The binder covered a patch on an AraC family HTH transcriptional regulator from Hungatella, where strands, loops and helices bring aromatic side chains together with several acidic ones.

Target sequence: MKIEFYREQDWLFSGEDGICTKIAFQDADTRSHNHNYYEFFLVGAGSATHHINDKKKIVNTGALVFIRPKDVHSFQNPSSDFCFYNLLVSRGTMDSCFSFLGTGCNADQLMENEMPPFRQLLPAELNNLLPSFEQLAIAHELNIVRFNTLLRAATVNLLTSYFLSYNLKLSHDIPTWLGLLALEMQKQQNYQEGLNALYRISQKSPEYLCRVFKKHLNKTPTEFINDIRIANAKLALEYTNRSILQICEEVGFDNTSHFYHLFKKDTGLSPKAFRELSSEVSVSQAP

The starting design was an 85-residue helical minibinder: SGRVLRAVRRLLRAARSPRTTPFLRDNAQQIGGEIQAVEGAGDLAEADRLPWPWIIRLKILKRRAQYGDDPELAAAAQRVVDALR

Predicted starting complex, target first:
């Protein structure tokens, strides 16, 4: 399979640190390619098959993806209404953003994951983010003097808001301590331990936590933890060769029947079927 | 291809219009000059032929020309896009 290599200088006019542009279905690149720069893309409408490395995934409206230089990707079979915003960020600019953010950005983890970081935005999240991409694309088209500054601010915001935070459903009216607790529970040691970690870190009573979680997160503490565990089980099934029993234990379930039930409830598939479907999706196959 | 080179020459001519701003002219000269050099070298430059980046940059130029009230430059950019497809 031929893989095209693009350089940032193949795209940039003089003085640009990146570009932001809306891509319609007829311009979606069907050739496998990688590059020496970074991309974010946000699907604004429709769907396509995104071939990425040796896998493929349907991307729908609200898909937000961070593409790293090592990633080989293409779009296949776009719907006639398919469009996305492509934010190209030069390597030097992205490196500066990582340096500015410091170790809290955890750039090494973002770069070392087998698959590119991916978020499926809820409609409310998309309504908040899509106008920002539209405005940045307009700023690029109008050659606004501060476009490079706006690009850097947008890049920092995307990293911190969508790729460091694993729970994008949180709102500004959520108490700060609850937001920090939710973030701490994303760590494997903590979600693996479960409710005991939640009680230890929060220093709140179980009754109080139940009330606060229902009010602000619309789920019980147990449901919240199990959602994290299932999300990580999906990643492990997709990206590792660990046995289903190993994955069940590693994400913190001590009852395999309960794990299978919750996994099927979330995905519609057994863990085995989910893994098989993920393995059958390859860069060389079309839907 | 001869069709691409003809379209690029028309683009570069449109960019020399007194109505075209220095910004739009510089944009047109950057992308038009690159396409002209690669297509003019024929098979010797085949590895440098990158139609997808060229198409995206030409579409950016077209939209910039539309915002700048330069419809002749916008049309010329579109003609190069059409020739590349």
């Amino acid at each position: 399979m031929k893989i095209e290599f693009y350089r940032e200088q193949d795209w940039l006019f003089s003085g640009e640190d990146g570009i932001c542009t809306k891509i319609a279905f007829q311009d979606a690149d069907t050739r496998s390619h990688n590059h020496n720069y970074y991309e974010f893309f946000l699907v604004g409408a429709g769907s396509a098959t995104h071939h990425i490395n040796d896998k493929k995934k349907i991307v729908n409206t609200g898909a937000l993806v961070f593409i790293r230089p090592k990633d080989v990707h293409s779009f296949q079979n776009p719907s006639s209404d398919f469009c996305f915003y492509n934010l190209l960020v030069s390597r030097g600019t992205m490196d500066s953003c990582f340096s500015f953010l410091g170790t809290g950005c955890n750039a090494d983890q973002l770069m070392e994951n087998e698959m590119p970081p991916f978020r499926q935005l809820l409609p409310a999240e998309l309504n908040n983010l899509l106008p920002s991409f539209e405005q940045l694309a307009i700023a690029h088209e109008l050659n606004i003097v501060r476009f490079n500054t706006l690009l850097r601010a947008a890049t920092v915001n995307l990293l911190t808001s969508y790729f460091l935070s694993y729970n994008l459903k949180l709102s500004h009216d959520i108490p700060t301590w609850l937001g920090l607790l939710a973030l701490e529970m994303q760590k494997q040691q903590n979600y693996q331990e479960g409710l005991n970690a939640l009680y230890r870190i929060s220093q709140k009573s179980p009754e109080y936590l139940c009330r606060v979680f229902k009010k602000h997160l619309n789920k019980t503490p147990t449901e919240f933890i199990n959602d994290i565990r299932i999300a990580n089980a999906k990643l492990a099934l997709e990206y590792t060769n660990r046995s289903i029993l190993q994955i069940c234990e590693e994400v913190g379930f001590d009852n395999t029947s309960h794990f299978y039930h919750l996994f099927k409830k979330d995905t519609g598939l057994s863990p085995k079927a989910f893994r098989e479907l993920s393995s059958e999706v390859s860069v060389s196959q079309a839907p | 291809s001869g069709r691409v080179l003809r379209a690029v020459r028309r683009l570069l001519r449109a960019a020399r219009s007194p109505r075209t701003t220095p910004f739009l002219r510089d944009n047109a000269q950057q992308i038009g000059g690159e396409i002209q050099a690669v297509e003019g070298a024929g098979d010797l430059a085949e590895a440098d032929r990158l139609p997808w980046p060229w198409i995206i940059r030409l579409k950016i130029l077209k939209r910039r020309a539309q915002y700048g009230d330069d419809p002749e430059l916008a049309a010329a950019a579109q003609r190069v896009v059409d020739a590349l497809r």

Its third helix lay across target Tyr6, Asp10 and Trp11 and continued toward target His140 and Glu141, while its second helix covered target Phe13. All structures and outcomes here were computed predictions, not laboratory measurements. Each mutant was made from, and compared with, the baseline, meaning the best design up to that point.

## Leucine in place of Arg64

The mutant with leucine in place of Arg64 was predicted to lose a great deal of strength against the baseline. From the third helix, the arginine had formed a salt bridge with target Glu16, hydrogen-bonded to target His140 and its backbone, and rested against target Glu141. Leucine could not be placed reliably in the modelled complex. This polar site probably needed the charge and hydrogen-bond donors that a hydrocarbon side chain lacks.

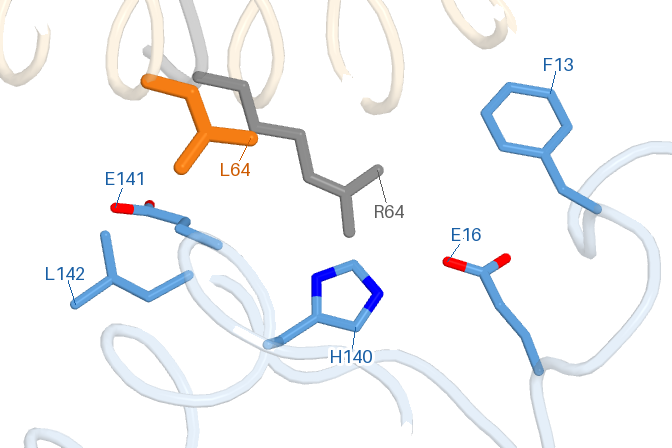
Leucine (orange) in place of binder Arg64 (gray), with target Phe13, Glu16, His140, Glu141 and Leu142 in blue. Each close-up shows one of several predicted models, with close polar atoms joined by dashes; some don't hold up in repeat predictions, and the text doesn't count them.

## Leucine in place of Gln29

With leucine in place of Gln29, the predicted interaction was strengthened, and this mutant became the baseline. Neither residue kept a consistent contact with the target from this second-helix position, and binder Lys59 lost its packing against target Asp27. The contacts therefore did not explain the gain, although leucine may have stabilized the binder's own helix.

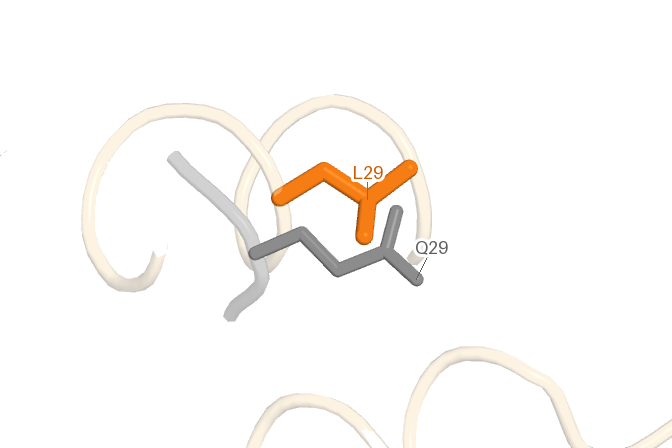
Leucine in place of binder Gln29, with no target residue near enough to be drawn.

## Leucine in place of Ile31

Given leucine in place of Ile31, the binder was expected to bind better, and the substitution was carried forward. Both isomers leaned on target Phe13 from the second helix. On the third helix, Leu50 gained contact with target Tyr6, Ile56 met target Asp27, and Arg57 gained a hydrogen bond to the backbone of target Asp10, which binder Pro53 stopped touching. Leucine suits helices better than the beta-branched isoleucine and may have eased the fit of both helices.

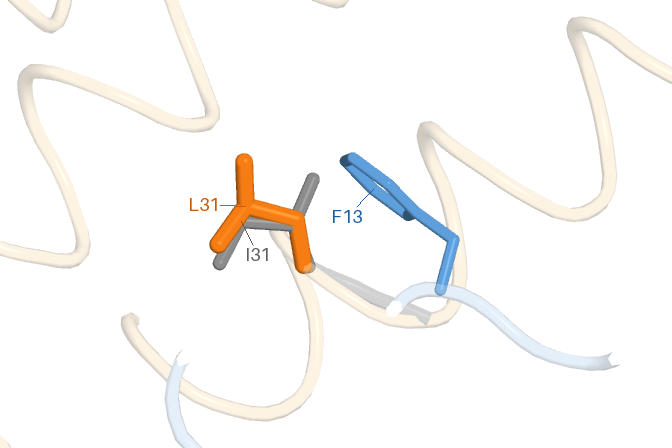
Leucine in place of binder Ile31, beside target Phe13.

## Serine in place of Arg57

For serine in place of Arg57, computed affinity was far lower than the baseline's. This third-helix arginine had hydrogen-bonded to the backbone of target Asp10 and Trp11 while lying against both residues and target Phe13. Serine only grazed Asp10 and Trp11, and binder Gln30 lost its hydrogen bonds to the target backbone at Leu12 and Ser14. A short, neutral side chain seemed unable to fill the site or complement the nearby acid.

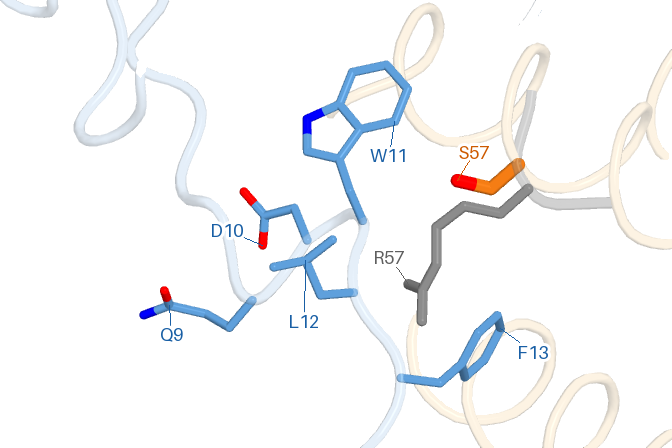
Serine in place of binder Arg57, with target Gln9 through Phe13.

## Leucine in place of Asn27

With leucine in place of Asn27, predicted affinity sank far below the baseline. The second-helix position still touched target Phe13, but binder Gln30 lost its hydrogen bond to the backbone of target Leu12, and binder Arg63 lost its bond to target Thr21. Binder Glu34 also came close to the similarly charged target Asp10. The bulkier leucine may have shifted the way the binder sat on the target.

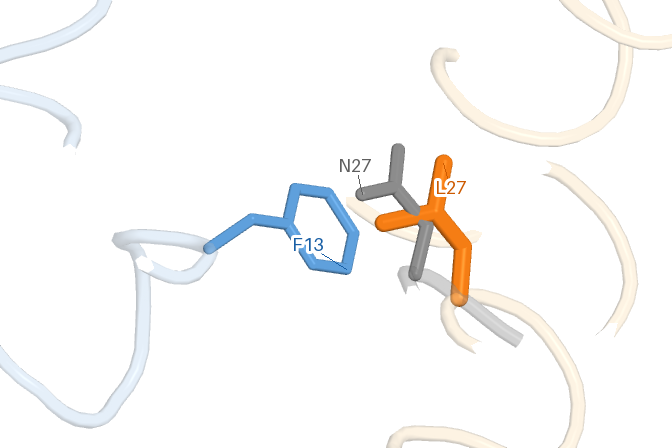
Leucine in place of binder Asn27, next to target Phe13.

## Lysine in place of Ile56

The modelled interaction lost strength against the baseline with lysine in place of Ile56. Isoleucine had packed from the third helix against target Trp11 and Asp27. Lysine kept only Trp11 and formed no salt bridge with the aspartate, while binder Leu50 lost contact with target Tyr6 and Asp10. Despite the neighbouring acid, the position appeared to prefer a compact hydrophobic residue.

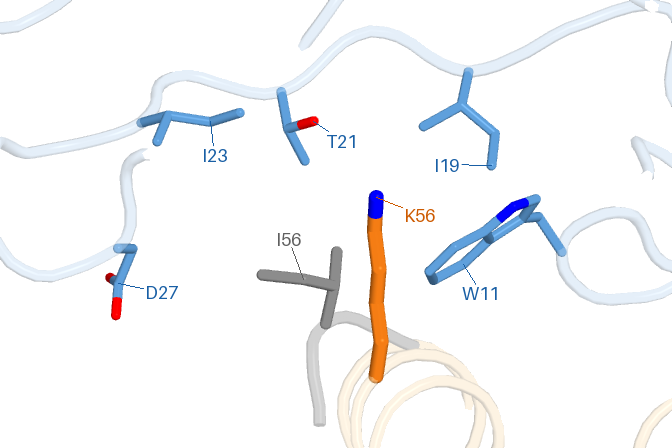
Lysine in place of binder Ile56, among target Trp11, Ile19, Thr21, Ile23 and Asp27.

## Tryptophan in place of Arg57

Once tryptophan stood in place of Arg57, the predicted interaction was severely undermined. Whereas arginine had bonded to the backbone of target Asp10 and Trp11, the placement of tryptophan was too uncertain to assign contacts. Its rigid, uncharged ring was presumably a poor match for a site occupied by a flexible cation, even with aromatic target residues nearby.

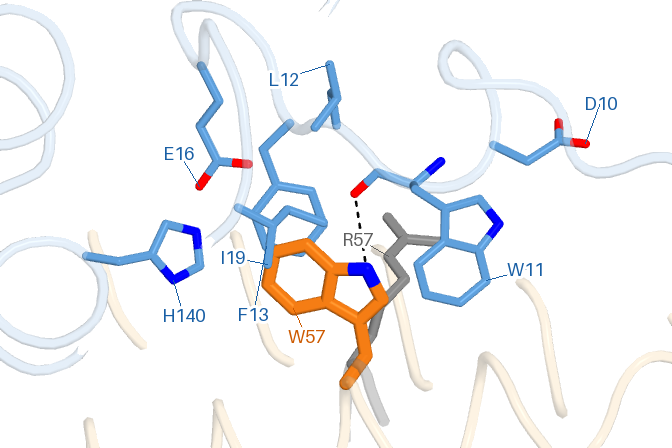
Tryptophan in place of binder Arg57, with target Asp10 through Phe13, Glu16, Ile19 and His140.

## Valine in place of Arg63

A binder given valine in place of Arg63 was expected to bind worse than the baseline. Arginine had reached from the third helix to form a hydrogen bond with target Thr21 and a salt bridge with target Glu141. Valine preserved the packing against Glu141 but neither polar interaction, suggesting that packing alone was insufficient beside this acid.

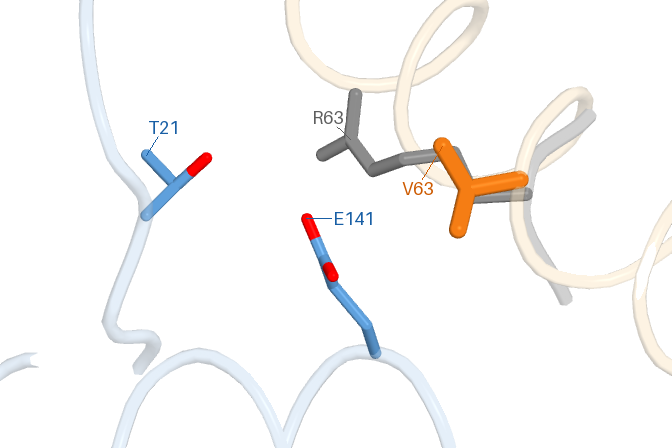
Valine in place of binder Arg63, with target Thr21 and Glu141.

## Glutamine in place of Arg57

Computed affinity with glutamine in place of Arg57 was much lower than that of the baseline. Glutamine retained the hydrogen bonds to the backbone of target Asp10 and Trp11 and still lay against Trp11, but it no longer packed against target Asp10 or Phe13. Binder Glu34 also approached Asp10, acid to acid. Arginine's length and positive charge thus seemed to matter beyond its hydrogen bonds.

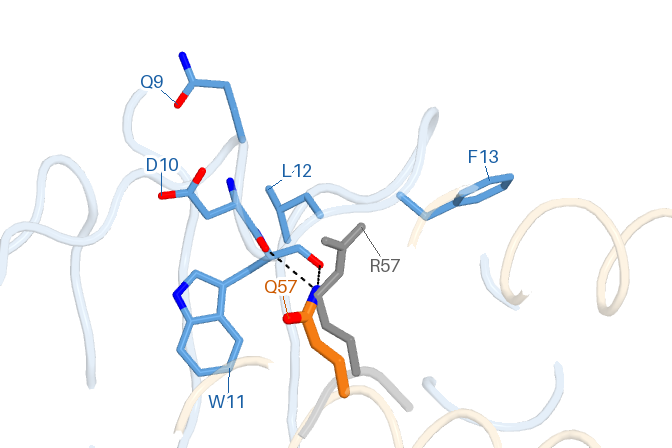
Glutamine in place of binder Arg57, alongside target Gln9 through Phe13.

## Arginine in place of Pro51

With arginine in place of Pro51, predicted affinity rose far above the baseline, and this mutant became the new one. Neither residue made lasting contact with the target. Nearby, binder Asp48 gained a backbone hydrogen bond and a salt bridge to target Arg31, though it also neared target Glu4. Binder Leu50 and Trp52 lost packing against target Tyr6 and Asp27, respectively. Proline restricts the backbone and cannot donate a helical hydrogen bond, so replacing it may have let this part of the third helix settle more favorably.

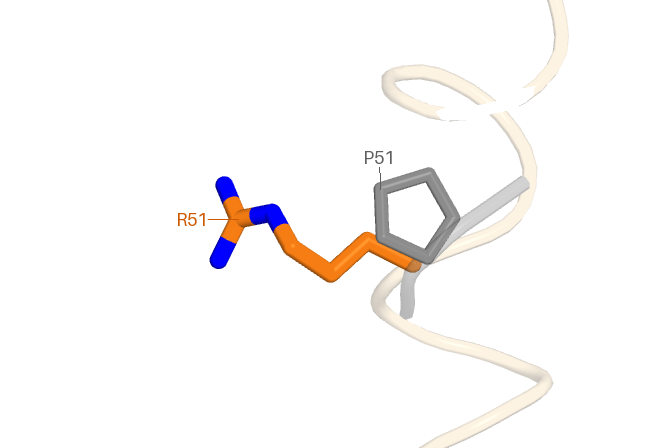
Arginine in place of binder Pro51, with no target residue within drawing range.

## Histidine in place of Trp52

The mutant with histidine in place of Trp52 kept roughly the predicted strength of the baseline and was not adopted. The third-helix tryptophan had touched target Tyr6, Trp11, Asp29 and His33 and hydrogen-bonded to the backbone of target Asp27. Histidine held only Trp11 and Asp29, and the backbone of binder Arg49 lost its bond to target Tyr6. The smaller ring apparently supplied most of what mattered here.

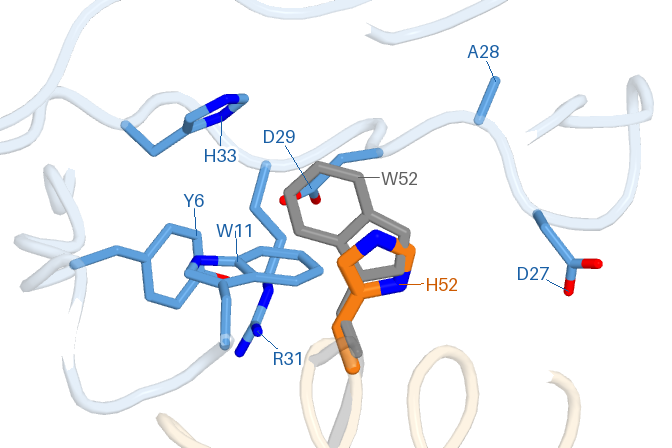
Histidine in place of binder Trp52, with target Tyr6, Trp11, Asp27 through Asp29, Arg31 and His33.

## Arginine in place of Asp48

With arginine in place of Asp48, the modelled interaction was preserved at about the same level, so the baseline stood. Reversing this third-helix charge removed both the salt bridge to target Arg31 and the repulsion from target Glu4, while the binder's backbone hydrogen bond to Arg31 survived. The electrostatic changes may have cancelled, or each may have counted for little.

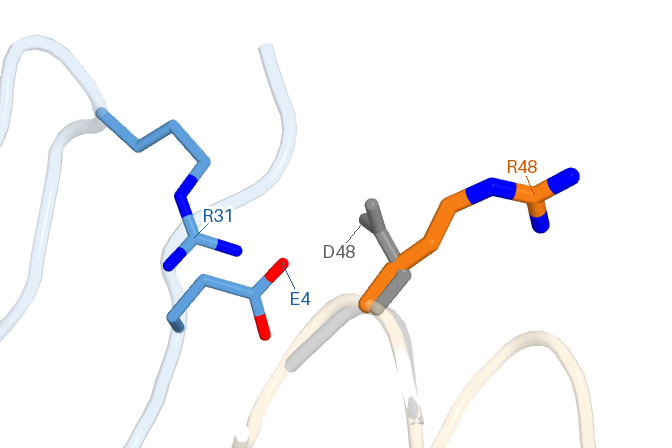
Arginine in place of binder Asp48, with target Glu4 and Arg31.

## Phenylalanine in place of Arg57

Given phenylalanine in place of Arg57, the binder was expected to bind far worse than the baseline. The ring rested on target Trp11 alone, giving up arginine's hydrogen bonds and its packing against target Asp10 and Phe13. Binder Gln30 also lost its bonds to the backbone of target Leu12 and Ser14. Like serine, tryptophan and glutamine, it seemed to lack the required combination of reach, charge and hydrogen bonding.

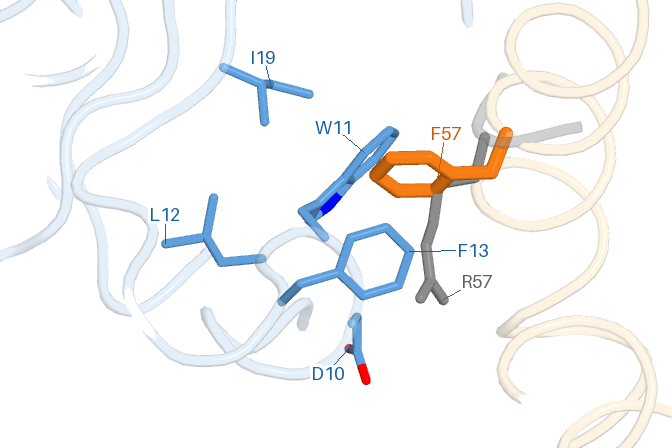
Phenylalanine in place of binder Arg57, with target Asp10 through Phe13 and Ile19.

## Alanine in place of Asn27

For alanine in place of Asn27, computed affinity was similar to that of the baseline, which was retained. Alanine touched target Phe13 as asparagine had. The amide therefore looked dispensable, and the earlier loss with leucine more likely reflected size or shape than missing polarity.

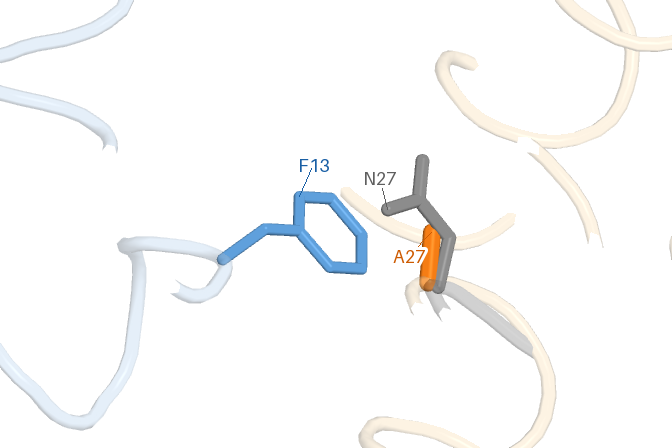
Alanine in place of binder Asn27, beside target Phe13.

## Asparagine in place of Leu50

With asparagine in place of Leu50, predicted affinity fell below the baseline, so leucine stayed. It had packed from the third helix against target Asp10, which asparagine scarcely brushed. Reduced packing was a plausible cause, perhaps compounded by asparagine's weaker preference for helices.

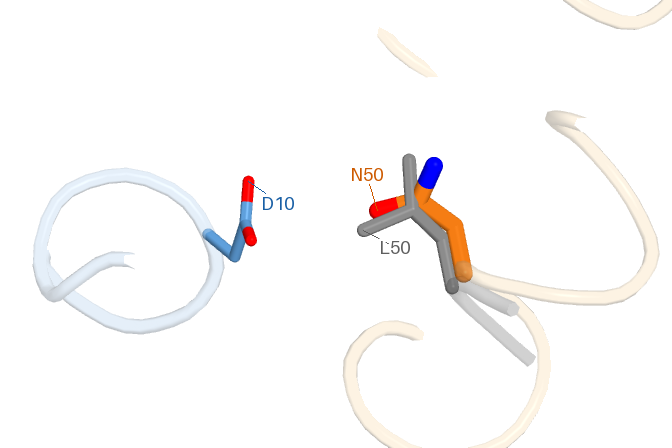
Asparagine in place of binder Leu50, next to target Asp10.

## The resulting design and the target's preferences

The best design carried leucine in place of Gln29, leucine in place of Ile31 and arginine in place of Pro51. It was predicted to bind far better than the start, with a confidently modelled interface.

Final sequence: SGRVLRAVRRLLRAARSPRTTPFLRDNALQLGGEIQAVEGAGDLAEADRLRWPWIIRLKILKRRAQYGDDPELAAAAQRVVDALR

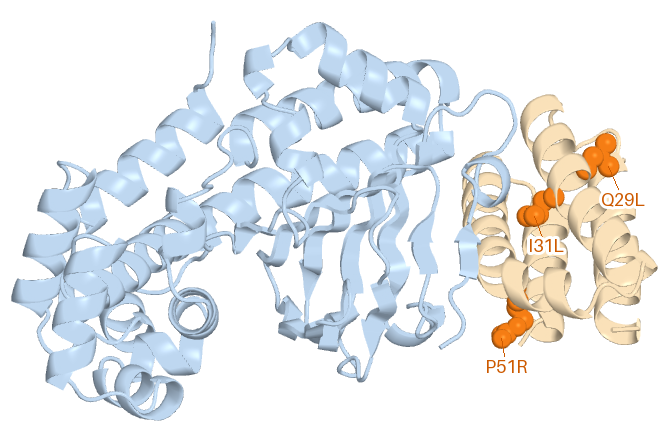
The whole final complex, with the target pale blue, the binder pale orange and the substituted binder side chains Leu29, Leu31 and Arg51 as orange spheres.

The predictions favored a third helix that presented arginines to the target's acids and backbone. Binder Arg57, at target Asp10, Trp11 and Phe13, tolerated none of the replacements tried. Exchanging binder Arg64, at target Glu16 and His140, for a hydrophobic residue was also very costly, and doing so at binder Arg63, facing target Glu141, brought a smaller but clear loss. Binder positions 50 and 56 fared better with leucine and isoleucine than with the polar or charged alternatives tested, even though both touched target aspartates.

Over target Phe13, the predictions preferred leucine at binder position 31 but a small residue, asparagine or alanine, at position 27, where leucine was best avoided. Binder position 52 accepted a smaller ring, and position 48 accepted either charge. Away from direct contact, the predictions favored leucine at binder position 29 and, strongly, arginine over proline at position 51, probably because they supported the helices that carried the interface.